Editing a Nanobody Against a DUF2199 Domain-Containing Protein

The target is a DUF2199 domain-containing protein from Streptosporangiaceae.

Target sequence, possibly a single domain: MTDSALCACGAPLDERDRQIRFRLPDPVLALDPAELEAGRWGNDVMMAVENVGAFVRCLLPVRLSHGFSATFALWLGVHPADLQAAYDVWTAPEYIDLELSGFVANAIEPWGADLLAAPARAVVKDPEHVPYIVESSHDLLAQVITEEWPHHEVIR

Starting nanobody sequence: QVQLVESGGGLVQAGGSLRLSCAASGRSFSVYVMAWFRQAPGKEREFVAAVIGGSGTYYADSVKGRFTISRDNAKNTVFLQMNSLKPEDTAVYYCAANRNFFYVYSASRYAYWGQGTQVTVSS

The predicted pose of the binder on its target:
């Protein structure tokens, strides 16, 4: 017996908080498999890819209509020195003080490629979580962060 | 792989305007930093302008306020609108592409290049 209705996208509609996880940064997905295997360092939260960039997984929570929310576990492109800084503190108490600035590295539906490379700042809010994207100078991403969106447009 | 083809170059009088286009082939156009470089005879290739996805545009000081870079991801095309042209803008203009959002200005960071289009500004 199922306890939930499904959205058109297949997600359970009775779950109010959804997490959508991006496996790789979009610039990394553009590599052929040999390039990816040969030049990649990292894990599921931090990554460096030769001739592409450095990335940290971040959360983008989006408030949705009718009390729903969606959290996108996406990749933020960061300067290599900032990846090193994140790595150095990841399991230390100083992690709570980590701040990152970078560029969103995933296109996110329904907003699409307009969010790709949008500048963003991320901070650690919970030591058990990856950093959260909290602001942007990019108009659309700022709206995604701050406004409520129709749930059926985001979690279809 | 990305292939780049420039067009729109030509001869124009000082004070005039030209619009350069760069058609890109290949998939995932939206992930690239797209840029224009130029090279005058006897000079090093120099940065002109770049555009990255959702963030913005970058310009060399010598062209700020006169040139505008833009992109159309649906058509896989980058444009350079060049206004108030000067004889010192005479050069071969190259379209270039790179995947690293942090390295915009350096030609050595760009993996893909067009063949170039000549712009000549006469006095």
């Amino acid at each position: 017996m199922t306890d939930s209705a499904l959205c058109a996208c297949g997600a359970p509609l009775d779950e109010r908080d959804r997490q959508i996880r991006f496996r790789l940064p979009d610039p990394v997905l553009a590599l052929d498999p040999a390039e990816l295997e040969a030049g990649r360092w990292g894990n599921d939260v931090m990554m460096a890819v030769e001739n592409v960039g450095a990335f940290v997984r971040c959360l983008l929570p989006v408030r949705l209509s009718h009390g729903f929310s969606a959290t996108f576990a996406l990749w933020l492109g960061v300067h290599p020195a900032d990846l090193q800084a994140a790595y150095d503190v990841w399991t230390a108490p100083e992690y709570i003080d980590l701040e990152l600035s970078g560029f969103v590295a995933n296109a996110i539906e329904p907003w699409g490629a307009d969010l790709l490379a949008a500048p963003a700042r991320a901070v650690v809010k919970d030591p058990e979580h990856v950093p959260y994207i909290v602001e942007s100078s990019h108009d659309l991403l700022a709206q995604v962060i701050t406004e409520e969106w129709p749930h059926h447009e985001v979690i279809r | 792989q990305v292939q780049l083809v420039e067009s729109g170059g030509g001869l124009v009088q000082a004070g005039g305007s030209l619009r350069l286009s760069c058609a890109a082939s290949g998939r995932s156009f939206s992930v690239y930093v797209m840029a224009w470089f130029r090279q005058a005879p006897g000079k090093e290739r120099e940065f002109v302008a770049a555009v990255i996805g959702g963030s913005g545009t970058y310009y060399a000081d010598s062209v700020k306020g006169r040139f505008t870079i833009s992109r159309d991801n649906a058509k896989n095309t980058v444009f350079l609108q060049m206004n108030s042209l000067k004889p010192e803008d005479t050069a071969v203009y190259y379209c270039a592409a790179n995947r690293n959002f942090f390295y915009v200005y350096s030609a050595s960071r760009y993996a893909y290049w067009g063949q170039g289009t000549q712009v000549t500004v006469s006095s």

Nothing here is measured in an experiment; all structures and binding effects are computational predictions.

Q: The starting nanobody is our baseline. What does F102H, in its CDR3 loop, do?

A: Predicted affinity is lower, and the baseline stays. Binder Phe102 rests against target Gly77, Val78, His79 and Phe103. The smaller, more polar histidine may cover that patch less well, but the candidate has no reliable pose to check.

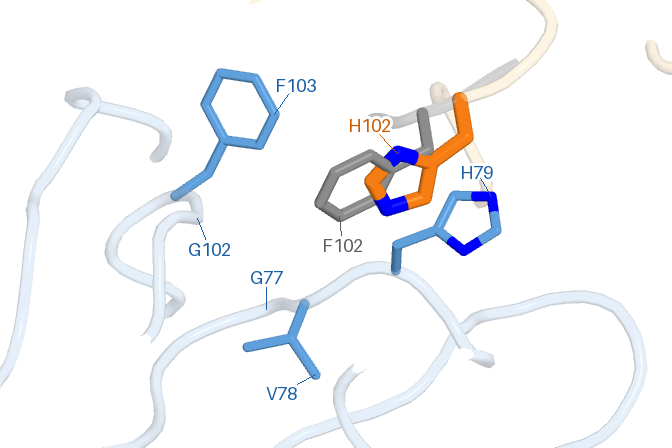
F102H laid onto the baseline pose, with the old side chain gray, the new one orange, and target residues including Val78, His79 and Phe103 blue. Dashes in these pictures mark polar contacts in a single prediction; the discussion ignores those that don't recur across predictions.

Q: What about N100F and Y103G together, both in CDR3?

A: The calculation disfavors the pair, so neither is kept. Binder Asn100 lies against target Val52, while binder Tyr103 grazes target His79 and Pro80. One edit adds bulk and the other removes a ring; without a dependable pose, either could be responsible.

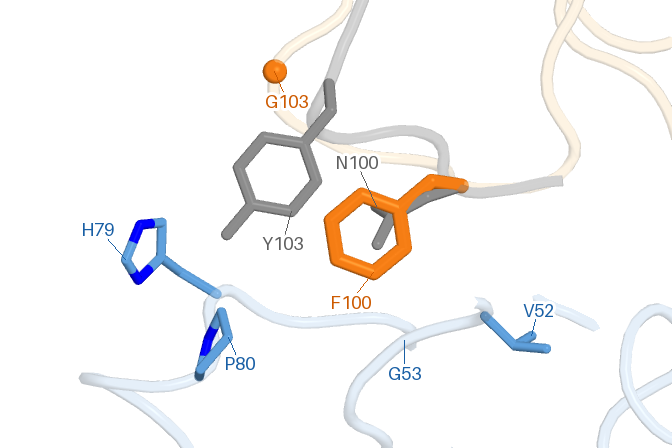
N100F and Y103G with target Val52, Gly53, His79 and Pro80.

Q: How does S30Y, in CDR1, fare?

A: Predicted affinity is higher, and this candidate becomes the baseline. Serine hardly reaches target Ala113 and Leu116. Tyrosine packs against both and against target Asp26, to which it also hydrogen-bonds. Its long ring and polar tip seem to suit this mixed patch, outweighing a lost contact between binder Ile52 and target Phe103.

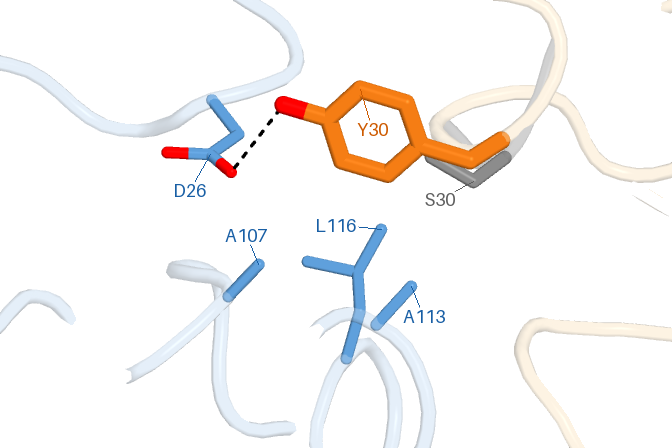
S30Y with target Asp26, Ala107, Ala113 and Leu116.

Q: What happens with I52E, in CDR2?

A: It is far inferior by the score and is dropped. Binder Ile52 sits against target Ala117. Glutamate gives no trustworthy pose, plausibly because a charge is costly to bury beside a nonpolar methyl group.

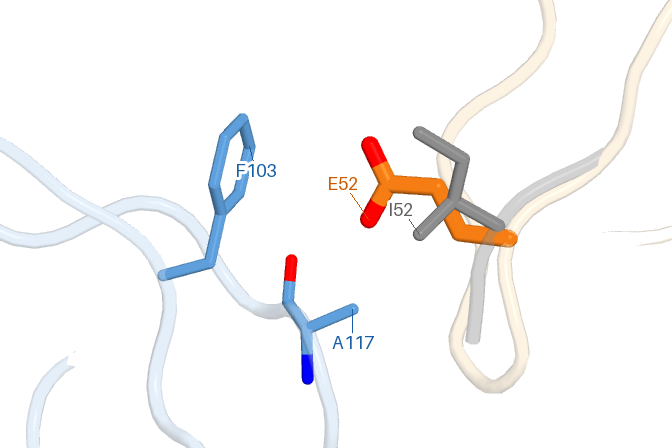
I52E laid onto the baseline pose, with target Phe103 and Ala117.

Q: How does F102H do with Tyr30 in the binder?

A: The calculation again disfavors it, and phenylalanine stays. Histidine still meets target Gly77, Val78 and Phe103 but loses His79. That loss may matter more than the packing gained between binder Arg99 and target Val52.

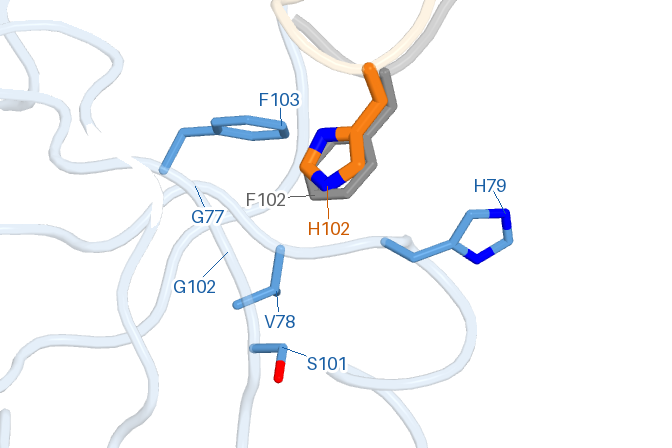
F102H with target Gly77, Val78, His79 and Phe103.

Q: What does V31L, in CDR1, do?

A: Predicted affinity is much lower, so valine remains. Binder Val31 nestles against target Asp26, Pro27 and Leu116. Leucine is also hydrophobic, yet the candidate cannot be placed with confidence, suggesting that size and branching matter here.

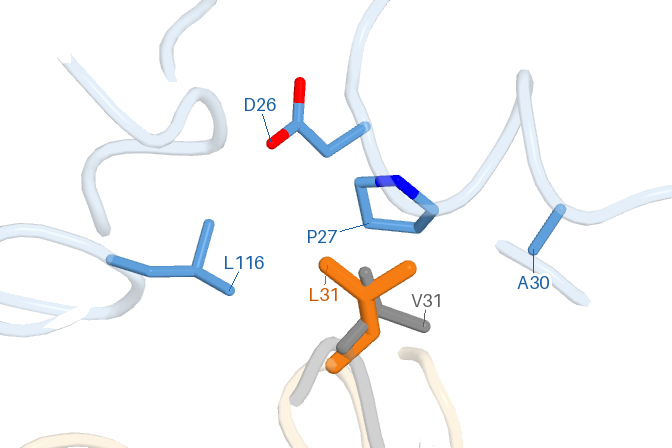
V31L with target Asp26, Pro27, Ala30 and Leu116.

Q: And Y30W, one aromatic for another in CDR1?

A: The calculation strongly disfavors it, and tyrosine is retained. Binder Tyr30 hydrogen-bonds to target Asp26 while covering Ala113 and Leu116. Tryptophan is bulkier and lacks the hydroxyl; either difference might explain why no convincing pose emerges.

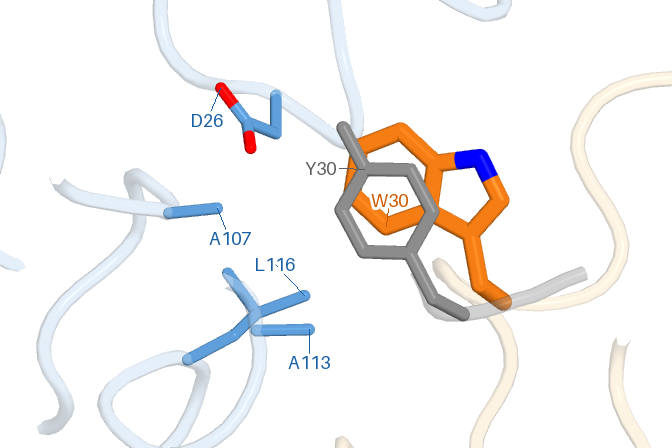
Y30W with target Asp26, Ala107, Ala113 and Leu116.

Q: Back in CDR3, what comes of F102K?

A: This candidate is far inferior by the score and is set aside. Lysine replaces the ring lying on target Gly77, Val78, His79 and Phe103 with a flexible, charged chain. Its placement is uncertain, but the patch probably accommodates charge poorly.

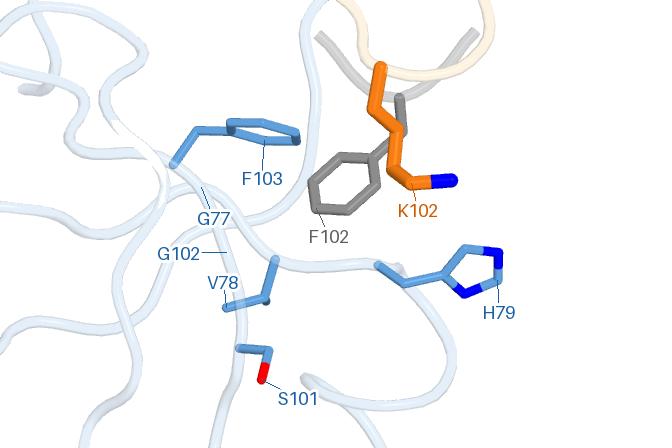
F102K laid onto the baseline pose, with target Gly77, Val78, His79 and Phe103.

Q: What if S55Y in CDR2 comes with F102E in CDR3?

A: Predicted affinity is far lower, and the baseline holds. Binder Ser55 hydrogen-bonds to target His138, and binder Phe102 covers the patch around target Val78; the candidate has no reliable pose. Trouble with charge would echo the lysine result, though the bulky tyrosine may also contribute.

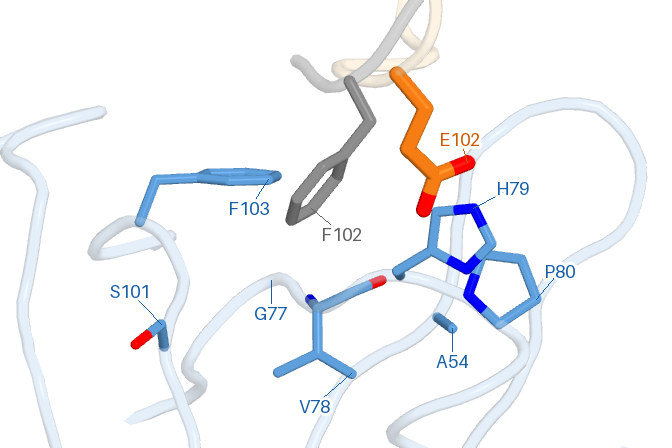
F102E with target Gly77, Val78, His79, Pro80 and Phe103.

Q: How about Y58D in CDR2 with F102M in CDR3?

A: By the score it is about level, and the baseline is unchanged. Binder Tyr58 only brushes target Phe103, and aspartate finds no lasting contact. Methionine keeps target Val78, His79 and Phe103 but not Gly77, while binder Tyr30 loses target Ala113. An uncharged chain can apparently stand in for the ring, although the edits could be offsetting each other.

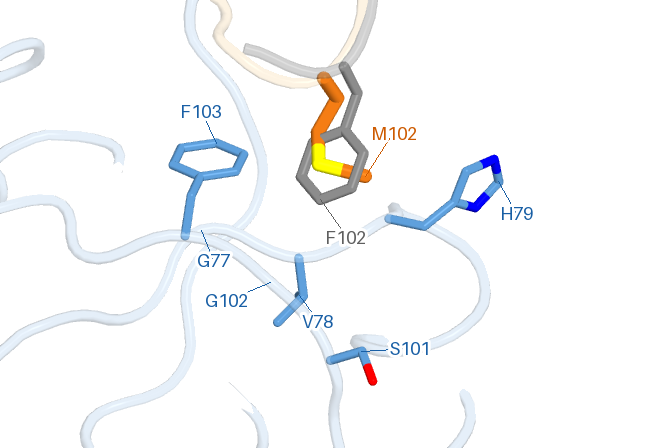
F102M with target Gly77, Val78, His79 and Phe103.

Q: What follows from G53D in CDR2, plus F101Y and Y103F in CDR3?

A: The trio is heavily disfavored by the calculation and is discarded. In the baseline, binder Phe101 packs against target Phe103, Leu116 and Ala117. Binder Gly53 skims the latter two, and binder Tyr103 skims target His79 and Pro80. Adding a charge and a hydroxyl near the hydrophobic patch could be costly, but the pose is unresolved and no edit is isolated.

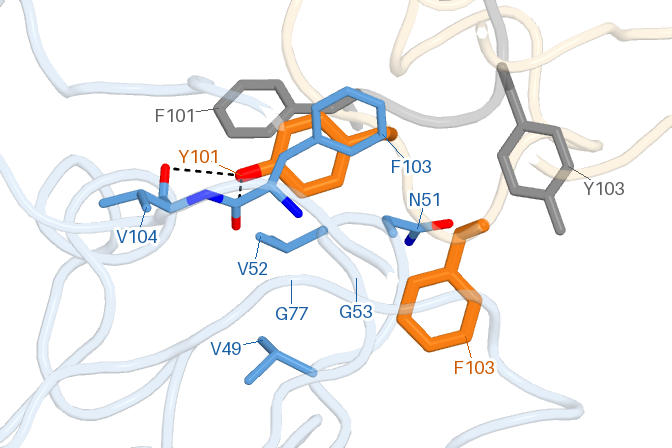
F101Y and Y103F with target Asn51, Val52, Gly77 and Phe103.

Q: Where do the neighboring CDR3 edits N100Y and F101M lead?

A: To much lower predicted affinity, so both are left behind. Binder Asn100 touches target Val52 and hydrogen-bonds to its backbone, while binder Phe101 lies on target Phe103, Leu116 and Ala117. Replacing the compact amide and the flat ring may disturb both interactions, though no credible pose is available to show it.

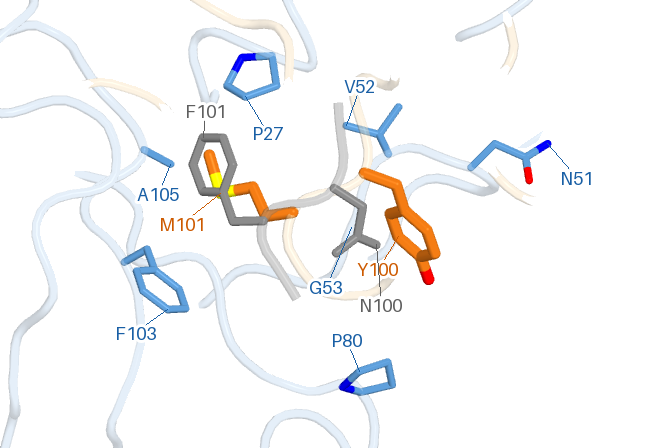
N100Y and F101M with target Pro27, Val52, Phe103 and Ala105.

Q: What about I52V in CDR2, with R99L and F102H in CDR3?

A: The calculation favors this candidate, and all three edits enter the baseline. Binder Arg99 only grazes target Pro27, Leu31, Glu35 and Val52, whereas leucine settles against the nonpolar Pro27 and Val52. Binder Phe101 also gains target Pro27, while the shorter binder Val52 retains only a light touch on target Ala117.

Binder His102 keeps phenylalanine's contacts and adds a hydrogen bond to the backbone of target His79. Since F102H alone is disfavored twice, its companions may shift the loop to suit it, or simply outweigh its cost. No single edit can take the credit.

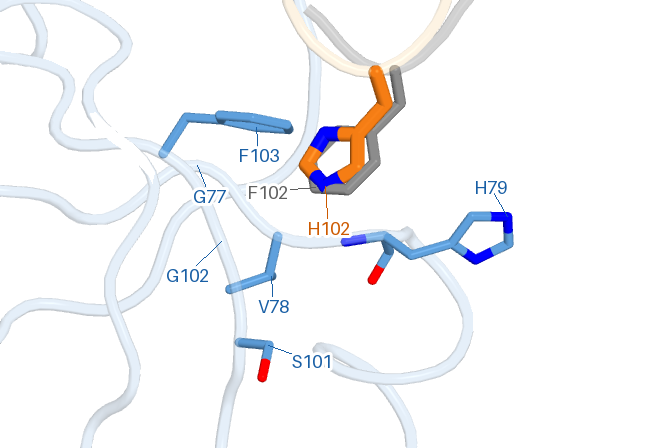
F102H with target Gly77, Val78, His79 and Phe103.

Q: How do Y30K in CDR1 and L99I in CDR3 compare with that baseline?

A: They are far inferior by the score and are not adopted. Isoleucine keeps leucine's contacts with target Pro27 and Val52. Lysine reaches target Ala113 and Leu116 but, despite its opposite charge, loses both the packing and the hydrogen bond with target Asp26. Binder Arg27 also loses a hydrogen bond to the backbone of target Leu31. The contacts point toward Y30K without proving it responsible.

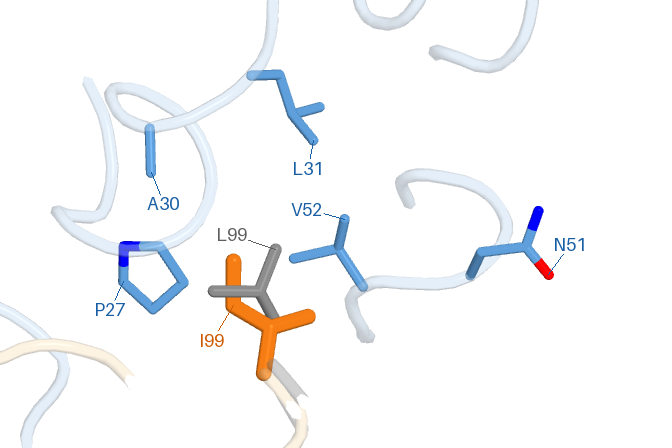
L99I with target Pro27, Ala30, Leu31 and Val52.

Q: What is the effect of Y32W in CDR1 with L99F in CDR3?

A: Predicted affinity is sharply lower, and the baseline stands. Binder Tyr32 scarcely meets target Ala30, and binder Leu99 fits against target Pro27 and Val52. Both replacements are larger, so crowding is plausible, but the pose is too uncertain to locate it.

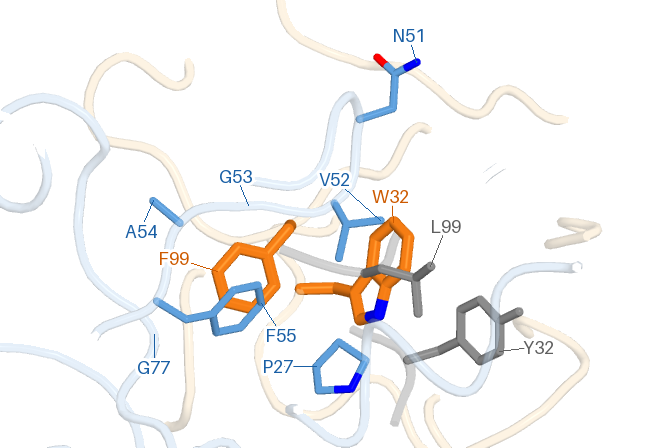
Y32W and L99F with target Pro27, Asn51, Val52 and Phe55.

Q: And S55A in CDR2 with Y103F in CDR3?

A: This pair is superior by the score and joins the baseline. Like serine in the preceding baseline, binder Ala55 contacts target Phe103 and shares a backbone-to-backbone hydrogen bond with target Ala117, which needs no hydroxyl. Binder Phe103 packs against target His79 and Pro80, which tyrosine only brushes. That closer fit may explain the gain, though neither edit is tested alone.

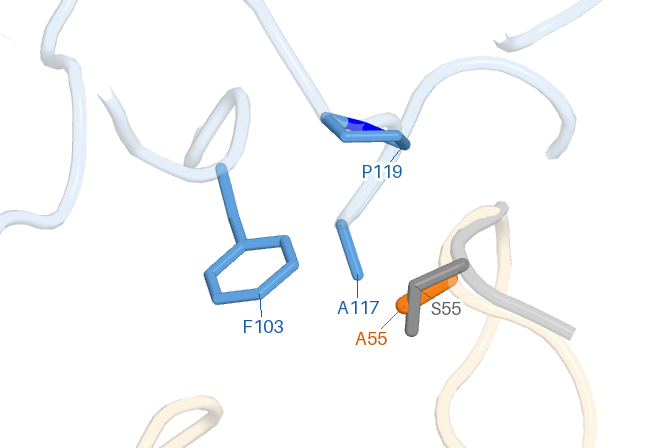
S55A with target Phe103, Ala117 and Pro119.

That candidate is the best overall, carrying S30Y, I52V, S55A, R99L, F102H and Y103F. Its predicted affinity is far higher than the starting nanobody's, and its interface is modelled with moderate confidence.

Final sequence: QVQLVESGGGLVQAGGSLRLSCAASGRSFYVYVMAWFRQAPGKEREFVAAVVGGAGTYYADSVKGRFTISRDNAKNTVFLQMNSLKPEDTAVYYCAANLNFHFVYSASRYAYWGQGTQVTVSS

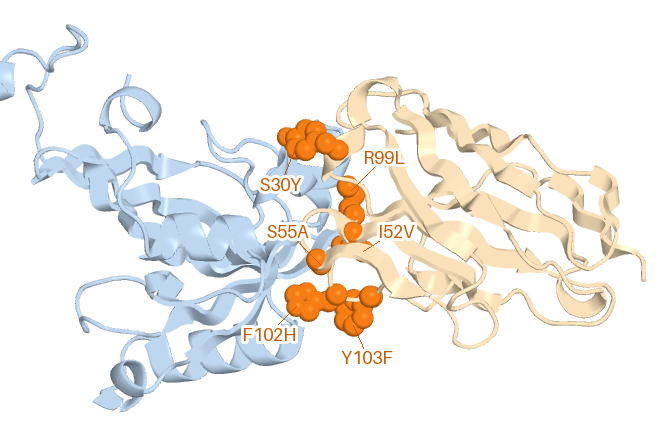
The final complex, with the target pale blue, the binder pale orange, and side chains that differ from the start as orange spheres.

Against this target, the predictions favor snug, largely nonpolar packing supported by hydrogen bonds, mostly to the target's backbone. In CDR1, they favor Tyr30 reaching target Asp26 and Leu116, with compact Val31 against target Pro27. Binder Arg27 adds a hydrogen bond to the backbone of target Leu29. In CDR2, small Gly54 and Ala55 pair their backbones with target Leu116 and Ala117.

In CDR3, they favor aliphatic Leu99 on target Pro27 and Val52, Asn100 bonding to that valine's backbone, and Phe101 across the hydrophobic patch around target Phe103 and Ala117. Binder His102 and Phe103 meet the region around target His79, with histidine favored only alongside other edits.

The predictions argue against glutamate at binder position 52, charge at 102, leucine at 31 and giving up Tyr30. Less certainly, because those edits come in combinations, they also disfavor aromatic rings at 99 or 100 and replacing Phe101.